User: The target is a GLPGLI family protein from Winogradskyella.

Target sequence: MKLIYSLILTACFTFAGLAQTGFYVKYNTDIQSSDEDAEMVAAMMQGSTIEVAANADKSWIQTNMGTMMTMTLEMDVKQSEATIYLTGMVGKLAYRGDPETLKDNDEDEGAPEIQFINETKDILGITCKKAISKDDSGNTSTFWYTENFKRPEGMEQMPTNVPGLCLEFSVKGEGFLMTYKAVEFNDNAQMADYKLEIPADVKIQKLEDMKNMGLGN

Starting minibinder: DDKEKKKKRRRKIIKILANIFKRIAIAFFPFFGIKFTKSLIKFVDKFVEKMVDIFEKLADKADKED

Predicted complex (target, then binder):
């Protein structure tokens, strides 16, 4: 009797140890400027990277902006828990809590209008299609996306109505153009490798307290 | 004259930095899902405002130690 129950319990624990997978993408940031002052700031921000690892249950996003700042965001969908960790010139700041506490009553507008262009480009050996959007000033943003990989449920990448994963996209700002280019992609990433670790000596504040954020306090 | 020109350029540089931080943050937040993105964009606006205040205070302090 006890031996049979022990075997059943062992089998249950074995299932609980199954590895979870998702996708991983690393983007290099390229900043092009048309203004001398923007060129200086762009030079300070050159070499910035964005890494994303995600599946339907979890997302992990890390931006490295050189020595100025590293920002790591982690979302646990099932627990409705977001964790944000910032390091660099701002010091060390950590926030955790239910992202619903950041929600207010204001509603956002609909997704931007997207025009699909009959043009393709290979990125990391993956054939991508082209889409563009225009803002109210006529500035164009370009998106190279693949339908060979579907985004996890509920996950979006701007623009929200592009069907697939963007491996290269650009965002125009005042006096600069930022282009995010995928330089690594793995469709079988082990999610356990992408975990936000906050040092024990860093105070984790409530997520809703981000509204009253005091840098350098 | 030269002092006002320096302050005007500094303010422009801080605005450009703020816009770059906003664009980086906007690229992140869609991965959190649509219903959280609006709130996180408002957080980024407040974060950027605080960063601008800090940089301006640091610049003013540097001017006095001149």
């Amino acid at each position: 009797m006890k031996l049979i129950y022990s075997l059943i319990l062992t089998a249950c624990f074995t299932f609980a140890g199954l590895a979870q997978t998702g996708f991983y993408v690393k983007y290099n940031t390229d900043i092009q400027s048309s203004d001398e002052d923007a060129e200086m700031v762009a030079a300070m921000m050159q070499g910035s990277t964005i890494e994303v690892a995600a599946n339907a249950d979890k997302s992990w996003i890390q931006t490295n902006m050189g020595t100025m700042m590293t920002m790591t965001l982690e979302m646990d969908v099932k627990q409705s828990e977001a964790t944000i960790y910032l390091t660099g010139m701002v010091g060390k700041l950590a926030y955790r809590g239910d992202p619903e506490t950041l929600k207010d009553n204001d509603e956002d507008e609909g997704a931007p209008e997207i025009q699909f262009i009959n043009e393709t480009k290979d990125i990391l050996g993956i054939t991508c299609k082209k889409a563009i959007s225009k803002d109210d000033s006529g500035n164009t943003s370009t998106f190279w996306y693949t339908e060979n990989f579907k985004r996890p449920e509920g996950m979006e990448q701007m623009p929200t109505n592009v069907p697939g994963l963007c491996l290269e996209f650009s965002v125009k700002g005042e006096g600069f153009l930022m282009t995010y280019k995928a330089v690594e992609f793995n469709d079988n990433a082990q999610m356990a490798d992408y975990k936000l670790e906050i040092p024990a000596d860093v105070k984790i504040q409530k997520l809703e307290d981000m509204k009253n954020m005091g840098l350098g306090n | 004259d030269d002092k006002e020109k320096k302050k005007k350029r500094r303010r422009k540089i801080i605005k450009i930095l703020a816009n770059i931080f906003k664009r980086i943050a906007i690229a992140f937040f869609p991965f959190f899902g649509i219903k959280f993105t609006k709130s996180l964009i408002k957080f980024v606006d407040k974060f950027v405002e605080k960063m601008v205040d800090i940089f301006e205070k640091l610049a003013d302090k540097a001017d006095k130690e001149d």

Reply: All structures and binding outcomes here are computed predictions, not measurements.

User: Is the variant with F to N at position 47 worse at binding than the starting design?

Reply: Yes, it is predicted to be worse. F47, in the binder's second helix, rests against target M69, L86 and M213. With asparagine, no reliable complex emerges, suggesting that this greasy patch disfavors polar side chains.

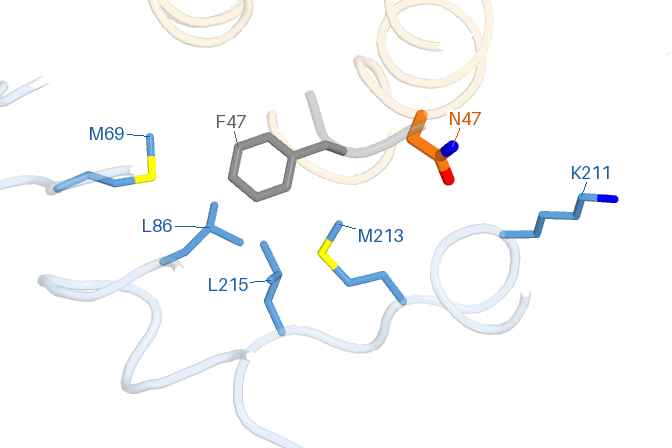
F to N at 47, overlaid on the earlier pose near target M69, L86 and M213, with the old side chain gray, the new orange and target residues blue. Only one of the repeated predictions is pictured each time, with dashes for its possible hydrogen bonds; the text goes by what most predictions agree on, which may be fewer bonds.

User: Do I to H at position 13, I to M at 16 and K to R at 42 improve affinity?

Reply: No, predicted affinity is about equal, so the starting design remains the current lead. In the first helix, H13 loses target D37 and M40, while M16 keeps D37 but loses A38 and V41. R42 trades a salt bridge with target D104 for a hydrogen bond to the K211 backbone. The binder shifts, and new packing elsewhere may compensate.

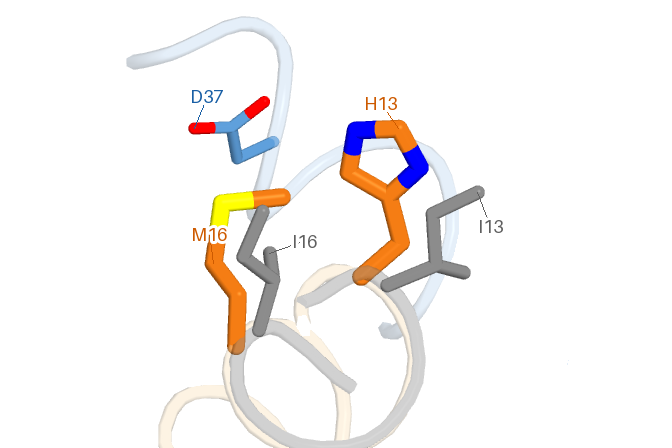
I to H at 13 and I to M at 16 near target D37, with the old binder overlaid on the new pose.

User: Are I to V at position 24, F to L at 29 and F to K at 47 an upgrade?

Reply: No, a predicted downgrade, with no dependable pose. In the current lead, first-helix I24 contacts target T63, M65 and M178, and F29 contacts L73. Shrinking both while putting a charge at 47 probably weakens hydrophobic packing.

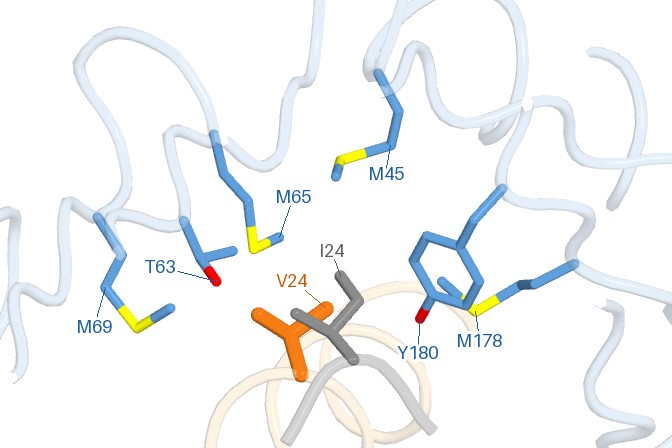
I to V at 24, near target T63, M65 and M178.

User: Should T to S at position 37 be considered a gain-of-binding variant?

Reply: Yes, it gains predicted binding and becomes the current lead. T37, in the loop between the binder's helices, has no consistent contact, and serine only grazes target D108. Losing the methyl may let the loop settle differently, since binder K35 gains a salt bridge with target E109.

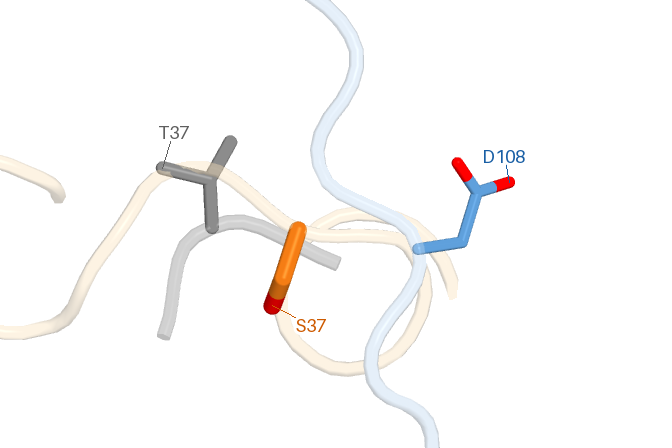
T to S at 37 near target D108, with the old binder overlaid on the new pose.

User: Do F to W at position 28, F to V at 47 and K to Y at 50 push affinity up or down?

Reply: Sharply up in the predictions, and all are carried forward. The binder shifts, and first-helix position 28 moves from target Y27, I50, V52, F169 and Y180 to I61, M71 and L73, with tryptophan also hydrogen-bonding to T63. V47 only brushes the patch that phenylalanine occupied but, unlike asparagine or lysine, stays nonpolar. Y50 leaves target K211 to M213 for V90, L215 and G216. No substitution can be credited alone.

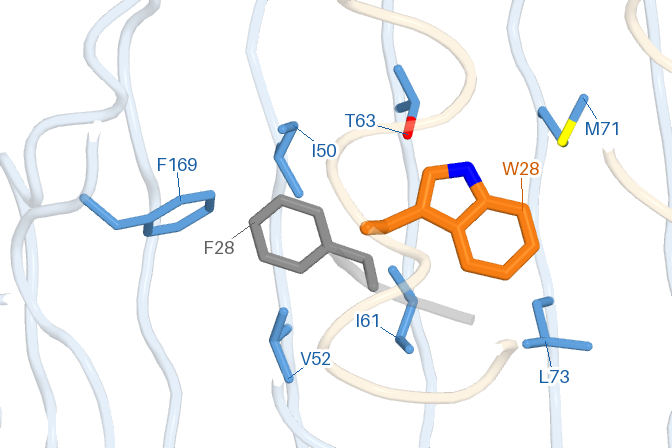
F to W at 28, near target I61, T63, M71 and L73.

User: Is the variant with F to L at position 31 and S to T at 39 worse than the current lead?

Reply: No, it is predicted to be better and takes over. Late in the first helix, L31 keeps target F169 and exchanges Y27 and V52 for F143 and C166. In the second helix, T39 loses a hydrogen bond to the target L102 backbone but packs against L102 and K211. Either may improve the fit.

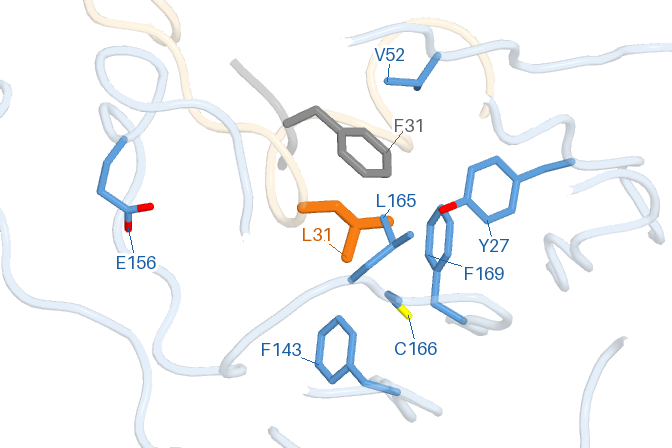
F to L at 31, near target F143, C166 and F169.

User: Does A to T at position 27 give better affinity?

Reply: No, far poorer predicted affinity. First-helix A27 lies against target F169 and Y180. Threonine keeps these and adds Q157, but the binder shifts and its R23 loses bonds to target G173, E174 and Y180. The spot seems too tight for a branched side chain.

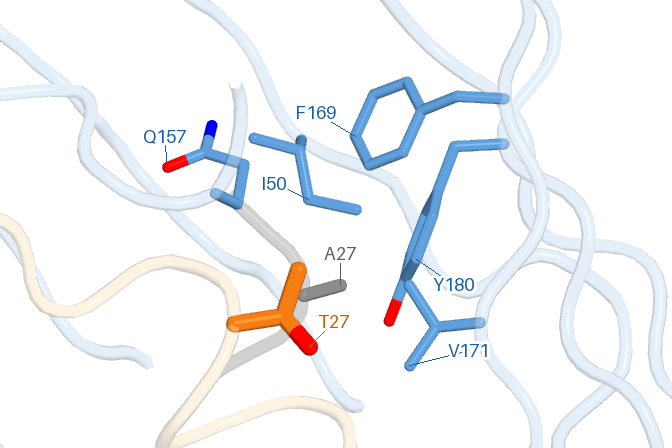
A to T at 27, near target Q157, F169 and Y180.

User: Are R to W at position 9, G to H at 33 and I to W at 41 an upgrade?

Reply: No, a large predicted downgrade, with no convincing complex. First-helix R9 gives up its salt bridge with target D37. Loop G33 skims target E156 to M158, where histidine may not fit, while second-helix I41 has no stable contact to lose.

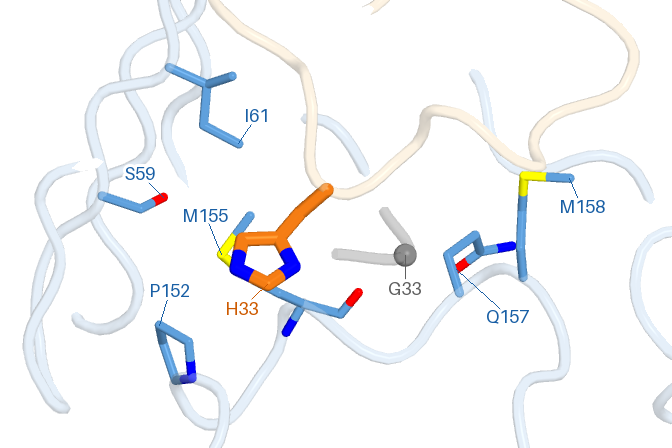
G to H at 33, overlaid on the earlier pose near target Q157 and M158.

User: Do I to L at position 16, T to V at 39 and F to K at 55 count as a gain of binding?

Reply: No, they lose much predicted binding, and the pose becomes uncertain. In the current lead, I16 contacts target D37, A38, V41 and F176, T39 contacts L102 and K211, and second-helix F55 covers M68 and M89. A charge against those methionines is a plausible, unproven culprit.

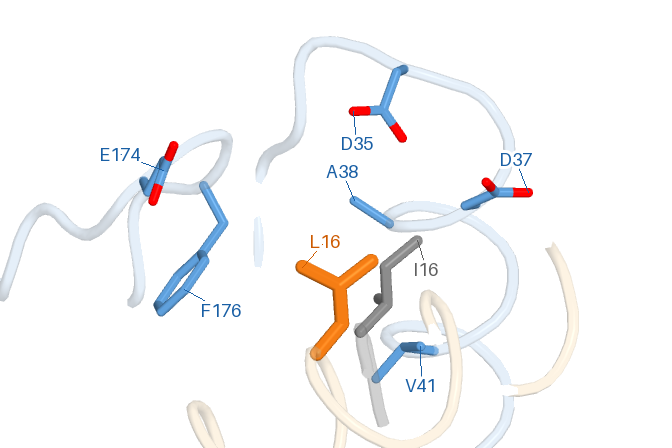
I to L at 16, near target A38, V41 and F176.

User: Which way do N to K at position 19, R to N at 23 and K to N at 46 move affinity?

Reply: Up, by prediction, making this the current lead. In the first helix, K19 loses asparagine's hydrogen bond to target E174. N23 gives up arginine's links to target G173, E174 and M178 but retains the backbone bond to Y180. N46 preserves contacts with target K211 and M213. These local changes don't explain the gain, though new backbone bonds from binder F36 and T39 to target N105 and D104 might.

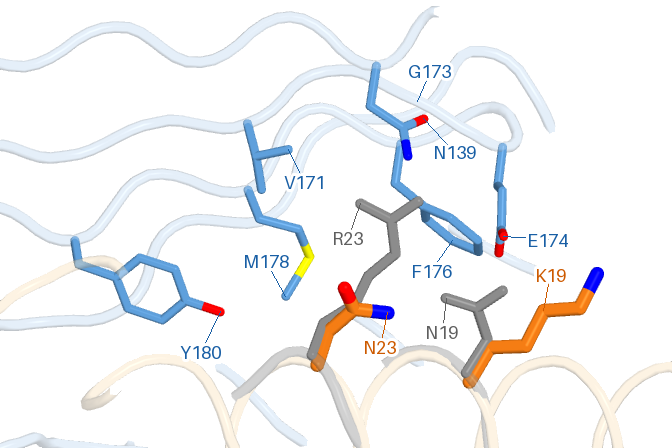
N to K at 19 and R to N at 23, near target E174, F176 and Y180.

User: Is the variant with A to V at position 25, F to N at 36 and N to V at 46 a worse binder?

Reply: Yes, it is predicted to be much worse, and the pose shifts. First-helix V25 loses alanine's light contact with target T63, M65, M69 and M71. Loop N36 keeps the backbone bond to target N105. V46 still meets target M213 but cannot donate a side-chain hydrogen bond to the K211 backbone, which may contribute.

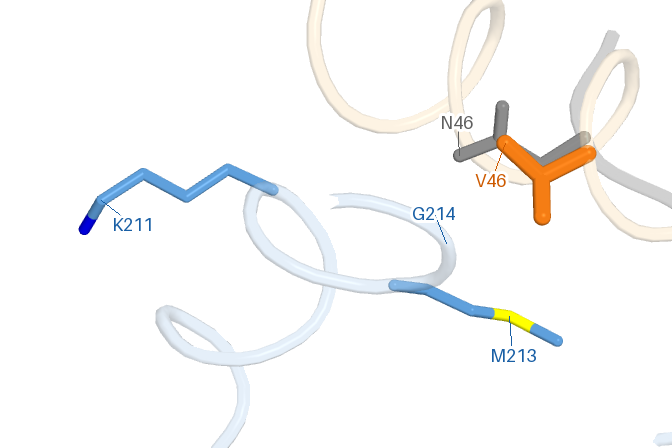
N to V at 46, near target K211 and M213.

User: Do F to A at position 32, G to V at 33 and Y to K at 50 give better affinity?

Reply: No, predicted affinity is far poorer. F32, ending the first helix, fills a pocket of target Y27, I50, V52, I61, P152 and L165 that alanine vacates. V33 loses glycine's backbone bonds to target M158 and N161, while K50 keeps V90 and adds M213. The binder shifts, probably because its anchoring at the turn is weakened.

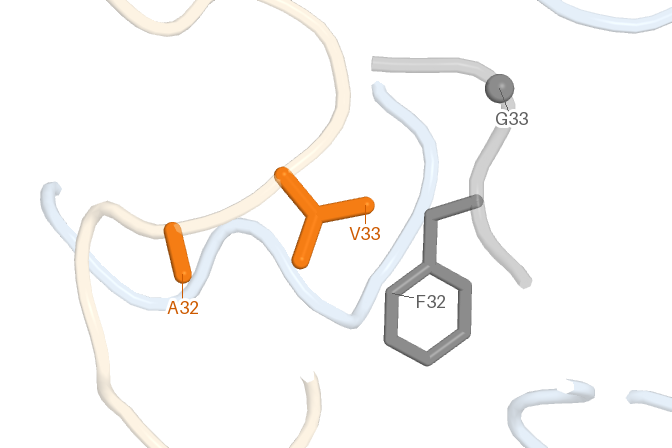
F to A at 32 and G to V at 33, with the old binder overlaid on the new pose and no target residue near enough to draw.

User: Is R to W at position 9 an upgrade by itself?

Reply: No, it is a predicted downgrade. Tryptophan hydrogen-bonds to target D37 and reaches M40, but apparently this cannot replace arginine's salt bridge with D37.

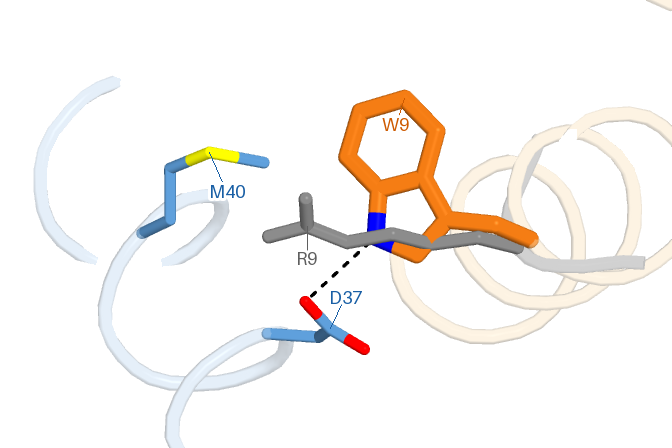
R to W at 9, near target D37 and M40.

User: Is S to T at position 37 with F to V at 43 a gain-of-binding variant?

Reply: No, predicted binding falls steeply and the pose shifts. Second-helix F43 nestles among target L86, L93, Y95, M210 and M213, whereas valine reaches only M210. T37 loses serine's hold on target L102 and undoes an earlier favorable substitution, so both changes may hurt.

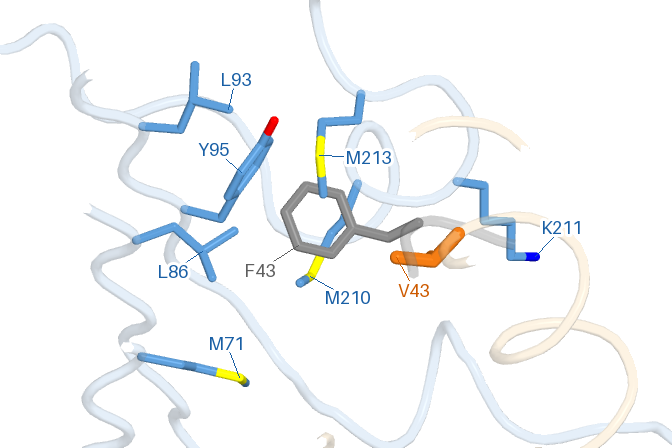
F to V at 43, near target L86, L93, Y95 and M210.

User: Does I to L at position 24 push affinity up or down?

Reply: Down, in the predictions. Leucine keeps target T29, S48, M65 and M178 but trades M45 for Y180, while binder L31 loses its packing against target F169. Isoleucine's shape seems to seat the helix better.

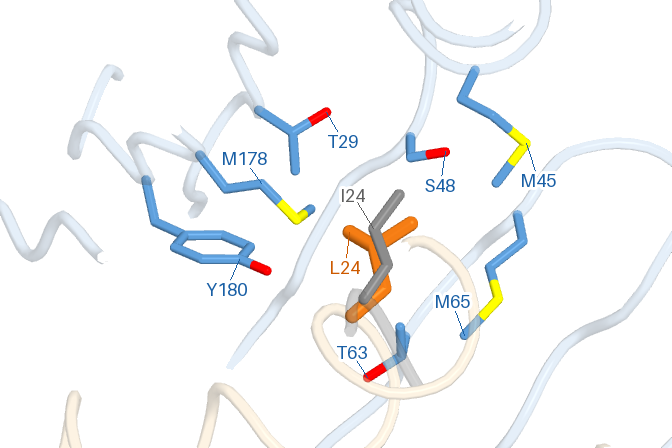
I to L at 24, near target M45, M65 and Y180.

User: Is the variant with I to G at position 34 worse than the current lead?

Reply: Yes, far worse by prediction. Loop I34 leans on target M155, while glycine merely grazes E156 to M158. The substitution removes a hydrophobic contact and probably loosens the loop.

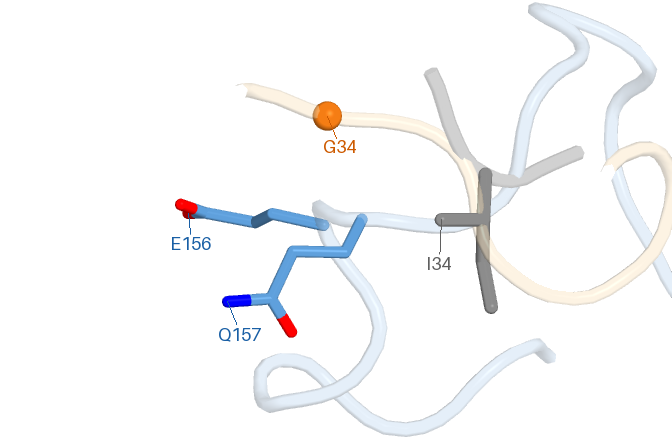
I to G at 34 near target E156 and Q157, with the old binder overlaid on the new pose.

User: Do F to V at position 21 and F to A at 32 give better affinity?

Reply: No, much poorer predicted affinity. First-helix F21 spans target M65, M68 and M69, while valine contacts M45 and M65. A32 again leaves its pocket largely empty. Both changes likely sacrifice buried hydrophobic surface.

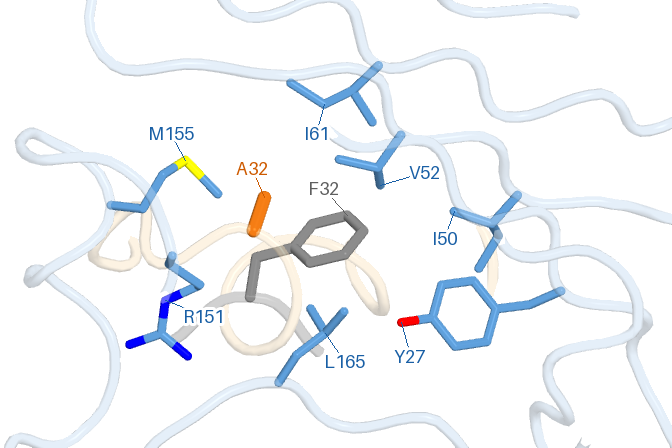
F to A at 32, near target Y27, I50, V52 and I61.

User: Which design is best overall, and what does this target want?

Reply: The best is the lead that gained K19, N23 and N46. It has a confidently modelled interface and is predicted to bind far better than the start.

Final sequence: DDKEKKKKRRRKIIKILAKIFKNIAIAWFPLFGIKFSKTLIKFVDNVVEYMVDIFEKLADKADKED

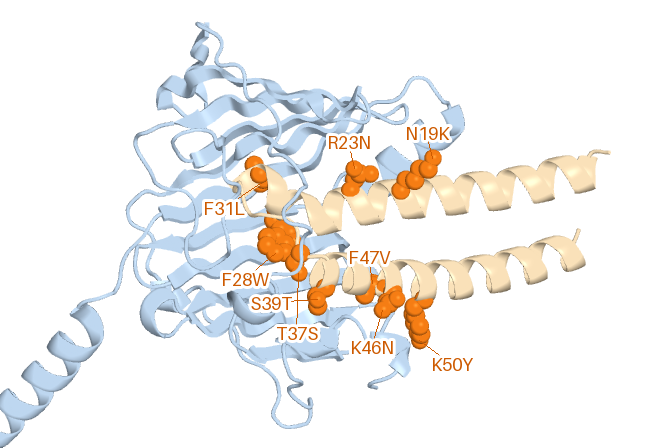
The final complex, with the target pale blue, the binder pale orange and side chains that differ from the start as orange spheres.

The predictions favor a hydrophobic face across both binder helices: isoleucine at 24, a small residue at 27, W28 and L31, and aromatics at 21, 32, 43 and 55. F32 and F43 fill the target's pockets around I50 and L86, although the evidence for these aromatics and L31 comes from combined substitutions.

In the binder's loop, they favor glycine at 33, a hydrophobic side chain at 34 and serine at 37. Around the edges, they favor R9 pairing with target D37 and a hydrogen-bond donor at 46 for the target K211 backbone. They disfavor shrinking the aromatic anchors, adding bulk at 27 or 33, and putting polar or charged side chains at 47.